# Side-chain substitutions in a minibinder against a Nocardia DUF2277 protein

The target was a DUF2277 domain-containing protein from Nocardia.

Target sequence: MSSNITLLRGLDPAPTEQEIYAAALQYVRTVGGVSGLSTTTKAAVDKAVNAIAAATTQLLADLPNVRVAPVTEQPLRHEREVAEAE

Starting minibinder sequence: SLSPKQWLKLVLEIRDMQAYSQMSKVKDPKLKKIAKKLYKDLAKDISKEIKKVEALKSISDKDALKIARKYRKASDKVVRKLKALIAEQDAQ

The two are predicted to dock like this:
């Protein structure tokens, strides 16, 4: 199953902490080759994901604000978009 | 783009790890015991749901969303309780 690391900058509404965490988790699972999460693996994954999510949050804060058309699907945003359409 | 089944499995795994991350921040031994219980109960429920999802040939977008909302609400409750334990720890 391929990972989807997708654009966060310029999303409206802005990416939530949960969405940034989810993107970092997808990255860590892909490069770490982690298909399942054992107790031991969860600790290492959690440490890496928290560091990457913090760096990503800072990156988005430091970059200029832009509006871009969403061209990618975010896992947690799909739920929100469908709820709003109803 | 992910199928509804693939999407649901991914979202459930995210909910597990988000709760794990909060639980792991609780270091005080008394509070950690409570945090572990909260996380393990949620993780057990999520694990059962993932196994059910993996056994399905397919799932509709509507059914996947219903399940995802259920576990978002359950995970949010657990995360709020874990954050309260973290705050209690920090106040000591």
């Amino acid at each position: 199953m391929s990972s989807n690391i997708t654009l966060l900058r310029g999303l409206d509404p802005a990416p939530t902490e949960q969405e940034i965490y989810a993107a970092a988790l997808q990255y860590v699972r892909t490069v770490g080759g982690v298909s399942g999460l054992s107790t031991t693996t969860k600790a290492a994954v959690d440490k890496a994901v928290n560091a990457i999510a913090a760096a990503t949050t800072q990156l988005l804060a430091d970059l200029p604000n832009v509006r871009v058309a969403p061209v990618t699907e975010q896992p947690l945003r799909h739920e929100r978009e469908v709820a709003e359409a109803e | 783009s992910l199928s509804p089944k693939q999407w649901l499995k991914l979202v459930l795994e995210i909910r597990d790890m988000q709760a794990y991350s909060q639980m792991s921040k609780v270091k005080d031994p008394k509070l950690k015991k409570i945090a572990k219980k909260l996380y393990k109960d949620l993780a057990k429920d999520i694990s059962k749901e993932i196994k059910k999802v993996e056994a399905l040939k397919s799932i509709s977008d509507k059914d996947a969303l219903k399940i995802a909302r259920k576990y978002r609400k359950a995970s949010d409750k657990v995360v709020r309780k874990l954050k309260a334990l973290i705050a209690e720890q920090d106040a000591q």

All structures and effects on binding came from a structure prediction model, so they are plausible estimates rather than measurements.

## Contacts with target Asp46, Glu79 and Ala22

The first mutant carried Ser24→Ala in binder helix 1 and was level with the starting design by the score. Serine had formed a hydrogen bond with target Asp46, whereas alanine only grazed that residue, suggesting that the bond contributed little. The starting sequence remained the working design.

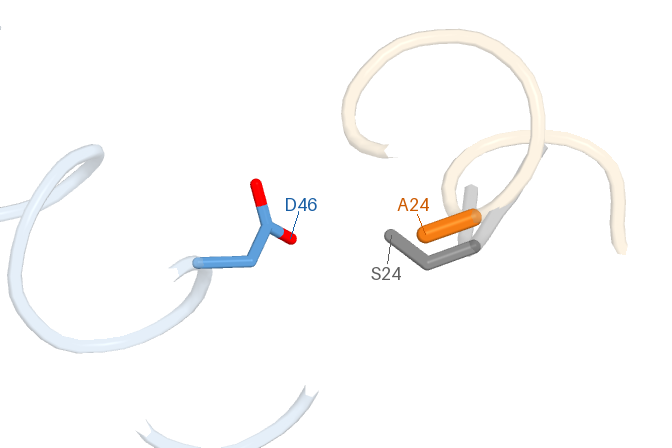
Binder Ser24→Ala beside target Asp46, with the old side chain in gray, the new one in orange and the target residue in blue. Throughout, dashed lines are the polar contacts of just the one model drawn; the text follows the consensus of the predictions, so the two can differ.

Ala68→Leu, in binder helix 3, left the score essentially unchanged and was not kept. Alanine had scarcely reached target Glu79, and the longer leucine packed against it. A nonpolar contact with this charged side chain apparently offered little.

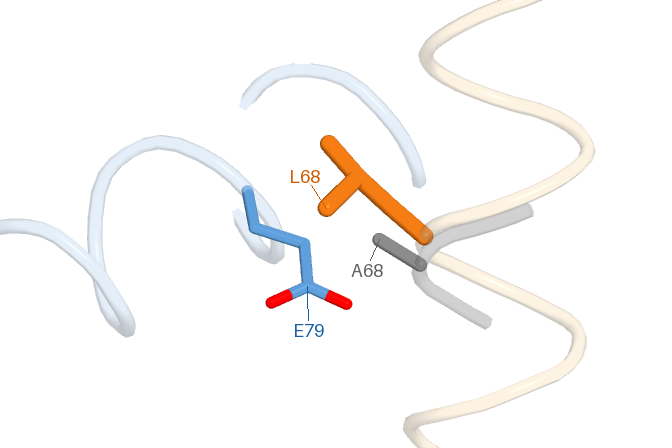
Binder Ala68→Leu beside target Glu79.

The Ile14→Met mutant, in binder helix 1, was comparable to the working design. Isoleucine had rested against target Ala22 and Leu76, and methionine extended this packing to Tyr21 and Leu25. Contacts also appeared with target Met1 and Gln18, but binder Trp7 and Val11 gave up some of theirs around target Pro75 and His78. The gains and losses may have cancelled, and Ile14 stayed.

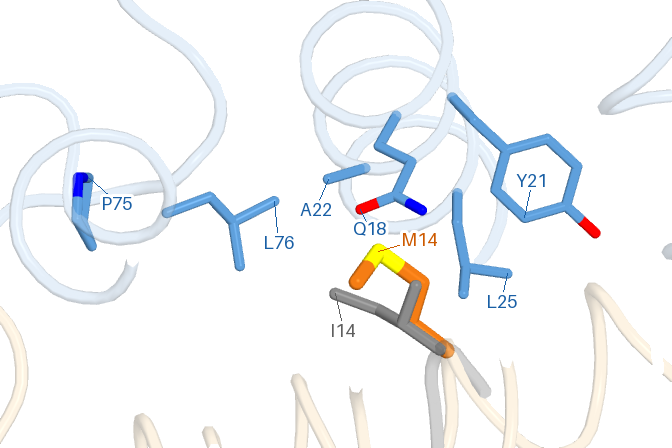
Binder Ile14→Met among target Tyr21, Ala22, Leu25 and Leu76.

## The target's Pro75 loop and the surface around Leu37

Binder substitutions Leu2→Met, Trp7→Tyr, Tyr39→Gln and Ser58→Glu together gave a mutant that was superior by the score. In helix 1, Tyr7 preserved tryptophan's hydrogen bond to the target Pro75 backbone and its packing with Pro75 and His78, though not with Glu79. In helix 2, Gln39 gave up tyrosine's hydrogen bond to target Lys42, while loop residues Met2 and Glu58 made no lasting target contact. Elsewhere, binder Glu13 and Asp16 replaced Met17 against target Leu37, and binder Ile14 reached target Leu25. No single substitution could be credited, and all four entered the working design.

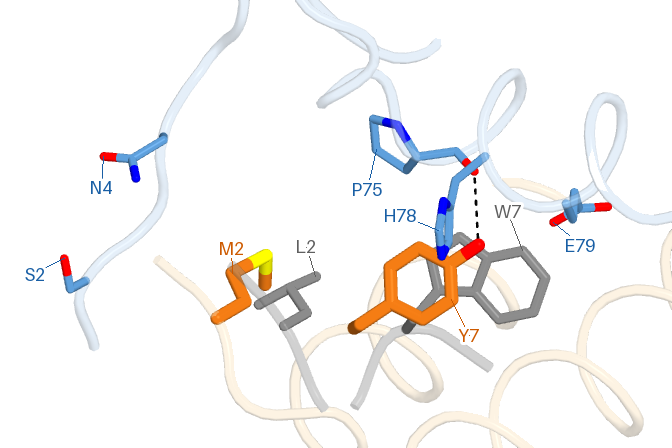
Binder Trp7→Tyr and Leu2→Met with target Ser2, Asn4, Pro75, His78 and Glu79.

The next mutant combined the binder reversions Met2→Leu and Tyr7→Trp with Leu10→Lys and Asp16→Ala, and it was inferior by the score. Position 2 still had no stable partner, and the restored tryptophan lay against target His78 and Glu79 without tyrosine's contacts to Pro75. Binder Lys10 stayed on target Pro75 but exchanged leucine's packing against Gln26 for a hydrogen bond. Binder Ala16 could not keep the salt bridge to target Lys42. Placing a charge at packed position 10 may have been costly, although its effect was not isolated. None of the four was kept.

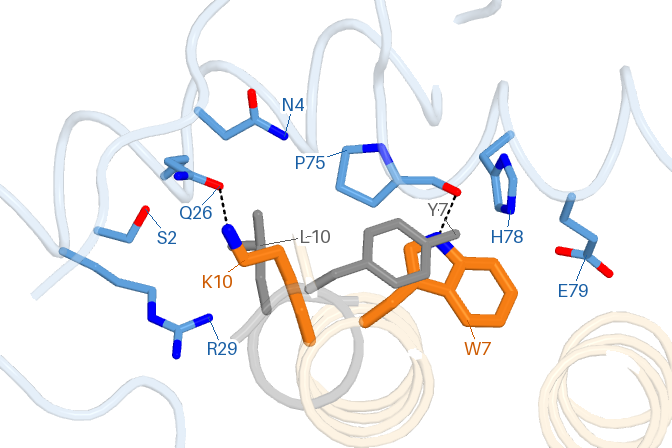
Binder Leu10→Lys and Tyr7→Trp with target Gln26, Arg29, Pro75, His78 and Glu79.

Ala43→Trp, in binder helix 2, proved inferior to the working design and was set aside. Despite its size, tryptophan only brushed target Lys42, as alanine had. Binder Ile14 lost its packing with target Leu25, while binder Met2 and Val11 gained contacts with target Ser3 and Leu76, respectively. The rigid indole may have disturbed the fit without finding a surface of its own.

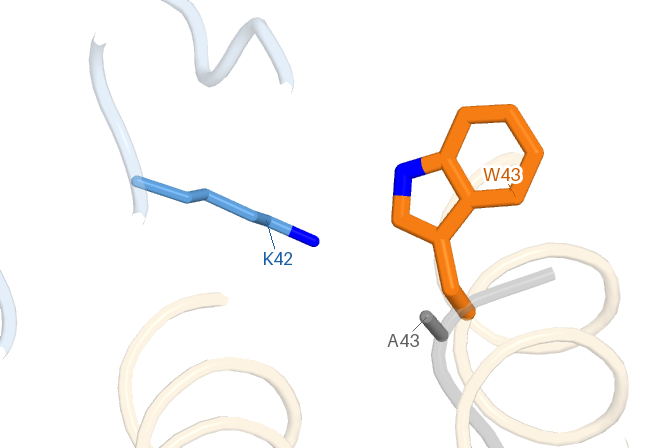
Binder Ala43→Trp beside target Lys42.

With Glu13→Gln, Gln39→His, Ala43→Ser and Arg72→Leu, the binder was far inferior by the score. It could no longer be placed reliably on the target, so its new contacts were unknown. Binder Glu13 and Arg72 had formed salt bridges with target Arg29 and Glu79, respectively, whereas Gln39 and Ala43 of the binder had been marginal to the interface. Loss of the charge pairs was a plausible but unproven cause. The working design was unchanged.

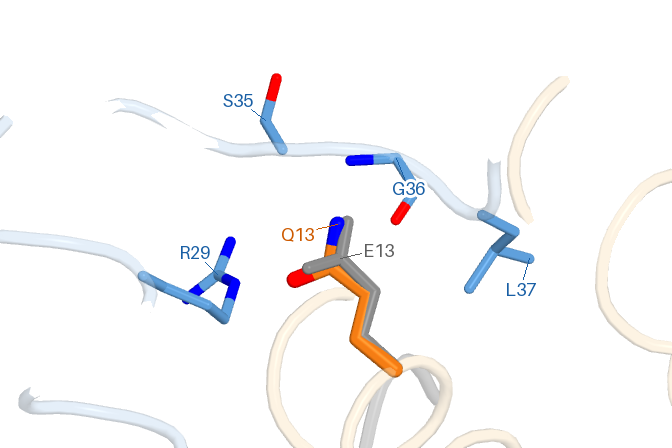
Binder Glu13→Gln, with the mutant overlaid on the earlier design's pose, near target Arg29, Ser35, Gly36 and Leu37.

Ala43→Leu, in binder helix 2, proved superior by the score and was carried forward. Where alanine had only skimmed target Lys42, leucine packed against target Leu37, as binder Ile46 now did too. Binder Gln18 lost its packing with target Gln18. Leucine seemed to have the reach that alanine lacked and a better shape than tryptophan for building a hydrophobic cluster around this target loop.

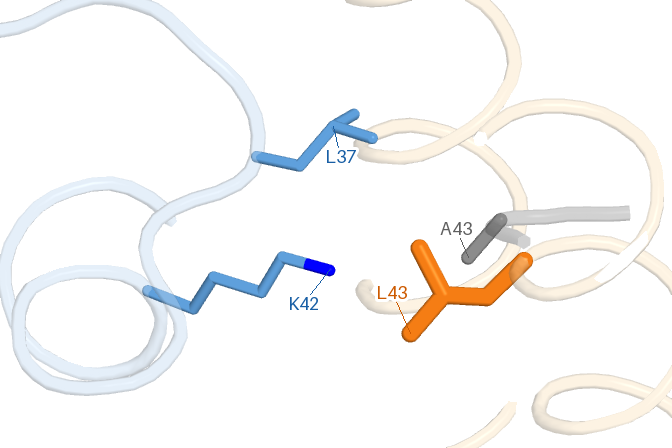
Binder Ala43→Leu with target Leu37 and Lys42.

## Polar contacts along binder helices 1 and 3

Binder Ser24→Ala was tried again in this background and scored on a par with the working design. The hydrogen bond to target Asp46 again gave way to a glancing contact, supporting the view that it was dispensable. Serine was retained.

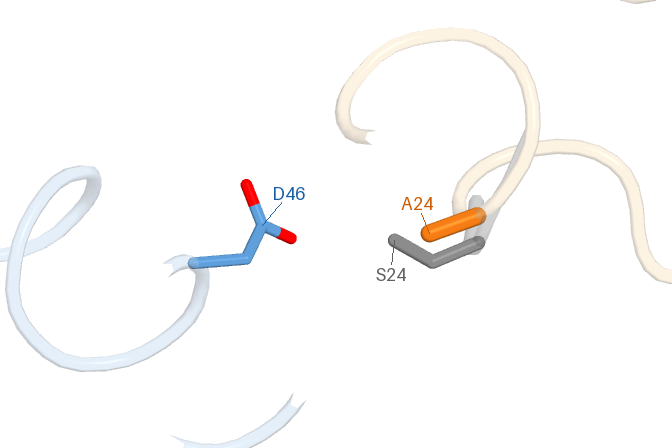
Binder Ser24→Ala next to target Asp46.

The Asp61→Leu mutant, in binder helix 3, was far inferior by the score and was discarded. Aspartate had lain against target Met1, whereas leucine made only slight contact with target His78. In binder helix 1, Glu13 and Gln18 lost hydrogen bonds to the backbones of target Gly36 and Gln18, and Ser21 no longer packed against target Tyr21. These distant losses suggested a shift in how the binder sat, but the local contacts did not explain so large a decline.

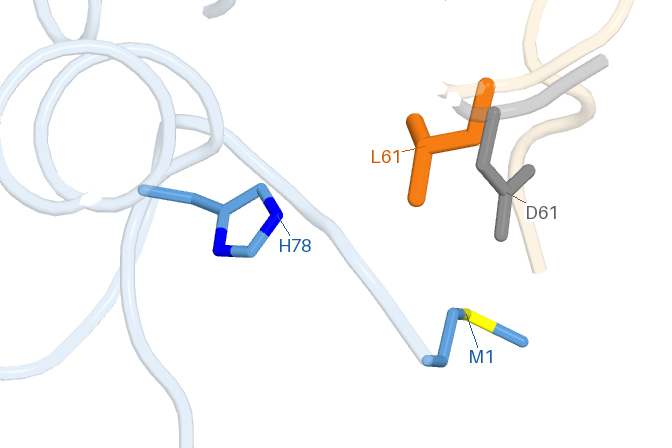
Binder Asp61→Leu with target Met1 and His78.

Combining binder Glu13→Gln, Ile14→Leu, Asp16→Gln and Arg72→Lys produced a far inferior mutant, which was not adopted. No dependable arrangement of the complex was predicted. The glutamines removed the charges that had paired with target Arg29 and Lys42, leucine reshaped a side chain that had packed against target Ala22, Leu25 and Leu76, and lysine conserved the charge facing target Glu79. This mutant shared Glu13→Gln with the earlier one that could not be placed, but both also altered binder Arg72, leaving the cause unresolved.

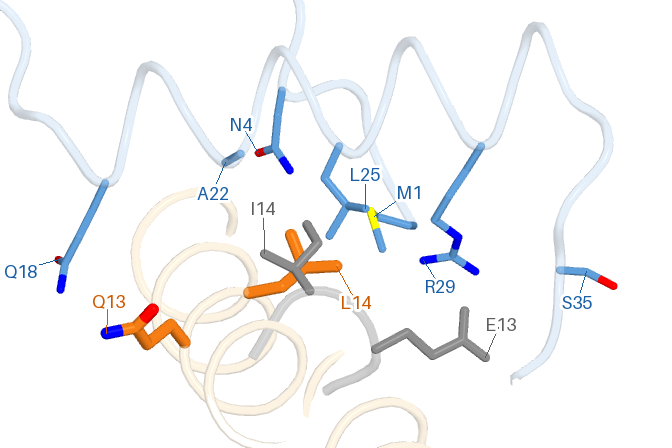
Binder Ile14→Leu and Glu13→Gln with target Gln18, Ala22, Leu25, Arg29 and Ser35.

## The helical face around target Tyr21

By the score, binder Ile14→Phe was far inferior to the working design. The ring kept isoleucine's contacts with target Ala22, Leu25 and Leu76 and added target Gln18 and Tyr21. However, binder Tyr7 lost its hydrogen bond to target Pro75, and binder Glu13 lost both its hydrogen bond and its packing with target Gly36. Since flexible methionine had been tolerated here, the rigid ring probably wedged neighbouring parts of the interface apart. Isoleucine was retained.

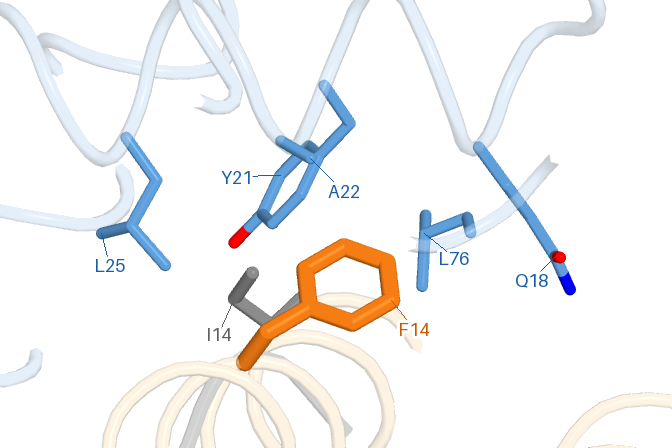
Binder Ile14→Phe among target Gln18, Tyr21, Ala22, Leu25 and Leu76.

One helical turn along the binder, Gln18→Phe was superior by the score. Glutamine had hydrogen-bonded to the backbone of target Gln18 and leaned on target Tyr21. Phenylalanine gave up that bond but spread across target Glu17, Gln18 and Tyr21. Binder Lys25 gained a salt bridge to target Glu17 and binder Arg69 packed against target Glu79, although binder Glu13 lost its hydrogen bond to target Gly36. This site appeared to have room for a ring, whose broader packing presumably outweighed the lost bonds. Phe18 joined the working design.

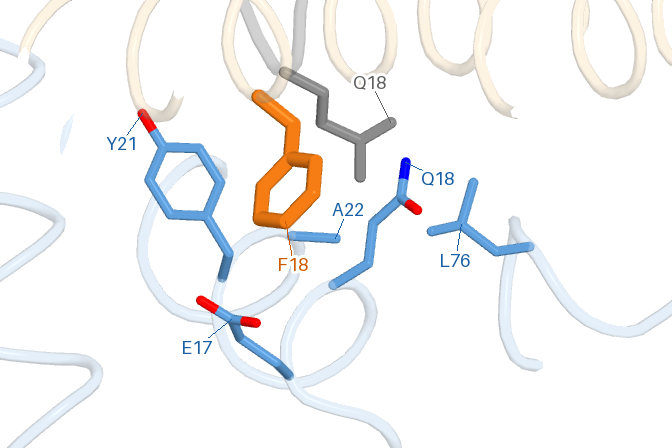
Binder Gln18→Phe with target Glu17, Gln18, Tyr21, Ala22 and Leu76.

Met17→Trp, in binder helix 1, gave an inferior score and was not kept. Methionine had nestled among Tyr21, Leu25, Lys42, Val45 and Asp46 of the target. Tryptophan retained most of these contacts and added a hydrogen bond to the target Gly36 backbone, but it lost Asp46, and binder Tyr20 parted from target Ala43. A slender, flexible chain probably suited this space between target helices better.

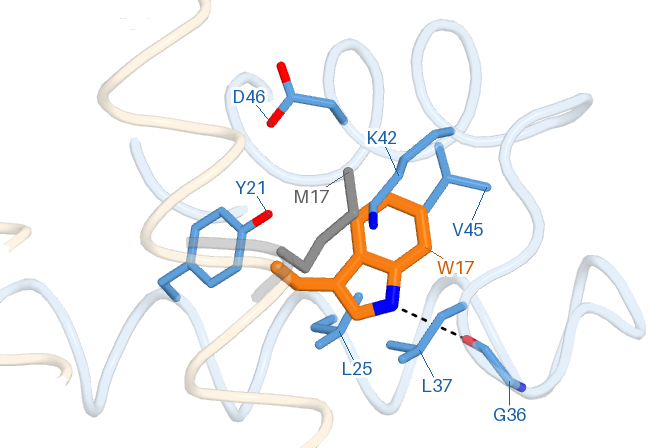
Binder Met17→Trp among target Tyr21, Leu25, Gly36, Lys42, Val45 and Asp46.

Binder Arg15→Val made no appreciable difference to the score. Arginine had only fringe contacts with target Gln18 and Leu76, and valine remained just within reach of the former. Contacts shifted elsewhere, including a restored hydrogen bond from binder Glu13 to target Gly36, but position 15 itself seemed peripheral. Arg15 stayed.

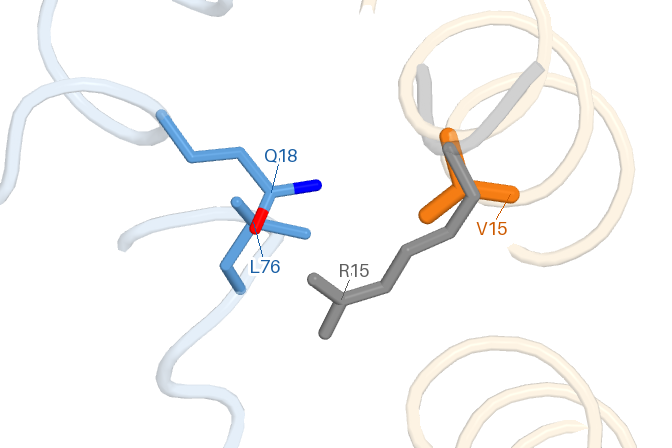
Binder Arg15→Val with target Gln18 and Leu76.

## Charges facing target Lys42 and Arg29

On its own, binder Asp16→Ala was equivalent to the working design by the score and was not adopted. Alanine still packed against target Leu37 but lost the salt bridge to target Lys42. Binder Ile50 also left Leu37, while binder Met2 gained contacts at the target's N-terminus. The salt bridge appeared expendable, hinting that the earlier combination containing Asp16→Ala had suffered from its other substitutions, although the background differed.

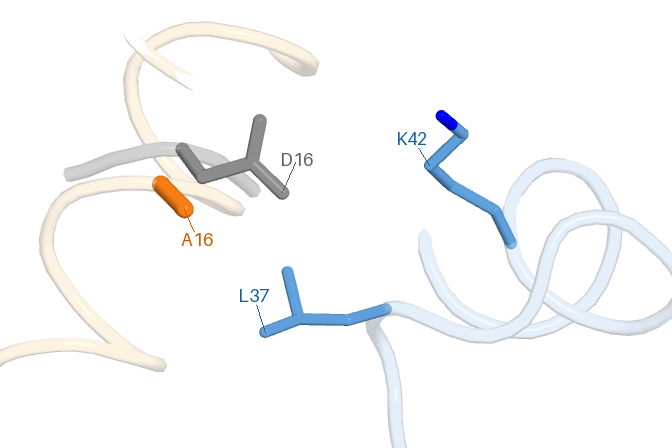
Binder Asp16→Ala with target Leu37 and Lys42.

The binder Glu13→Lys mutant was far inferior by the score and was rejected. Glutamate had formed a salt bridge with target Arg29 and packed against target Gly36 and Leu37, whereas lysine found no stable partner. Binder Leu10, Asp16 and Lys25 also lost contacts with target Gln26, Leu37 and Glu17, respectively. Repulsion from Arg29 may have contributed, but a need for negative charge here would also account for both mutants containing Glu13→Gln.

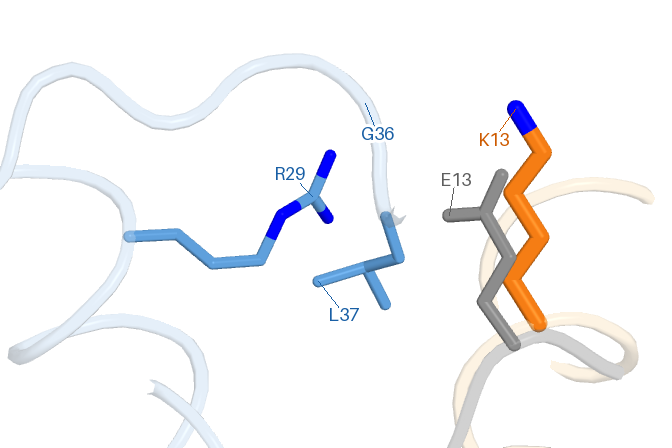
Binder Glu13→Lys with target Arg29, Gly36 and Leu37.

## The interface as a whole

The best design overall carried Leu2→Met, Trp7→Tyr, Gln18→Phe, Tyr39→Gln, Ala43→Leu and Ser58→Glu. It was far superior to the starting design by the score, and its interface was predicted with confidence.

Final minibinder sequence: SMSPKQYLKLVLEIRDMFAYSQMSKVKDPKLKKIAKKLQKDLLKDISKEIKKVEALKEISDKDALKIARKYRKASDKVVRKLKALIAEQDAQ

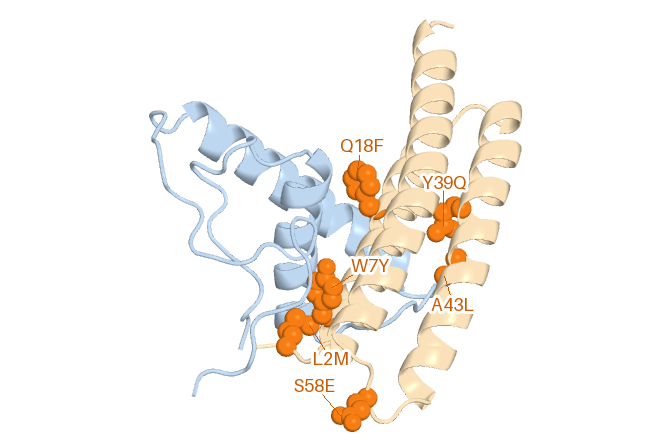
The final complex, with the target in pale blue, the binder in pale orange and the side chains that differ from the start as orange spheres.

The predictions favored an interface carried by binder helix 1, with an acidic residue at position 13 facing target Arg29 and nonpolar side chains sized to their sites. These were isoleucine or methionine at 14 against target Ala22 and Leu76, methionine at 17 between the target helices, and phenylalanine at 18 across target Glu17, Gln18 and Tyr21. In binder helix 2, they favored leucine at 43, which joined Ile46 and Ile50 around target Leu37. Phe18 and Leu43 were the only gains traced to single substitutions.

Other modelled contacts were not tested individually. Binder Tyr7, Leu10 and Val11 covered target Pro75, binder Tyr20 lay along target Lys42, Ala43 and Asp46, and binder Ser21 hydrogen-bonded to target Asp46 and Asn50. Basic binder residues met the target's acidic ones, with Lys25 and Lys83 at Glu17 and Arg69 at Glu79. Binder positions 15, 16, 24 and 68 tolerated the single substitutions tried, so not every hydrogen bond or salt bridge appeared necessary.

The predictions disfavored reversing, and possibly neutralizing, the charge at binder position 13, and replacing binder Asp61 with leucine. They also disfavored phenylalanine at 14 and tryptophan at 17 or 43. Added bulk seemed to help only where it met a suitable target surface and left the surrounding contacts largely intact.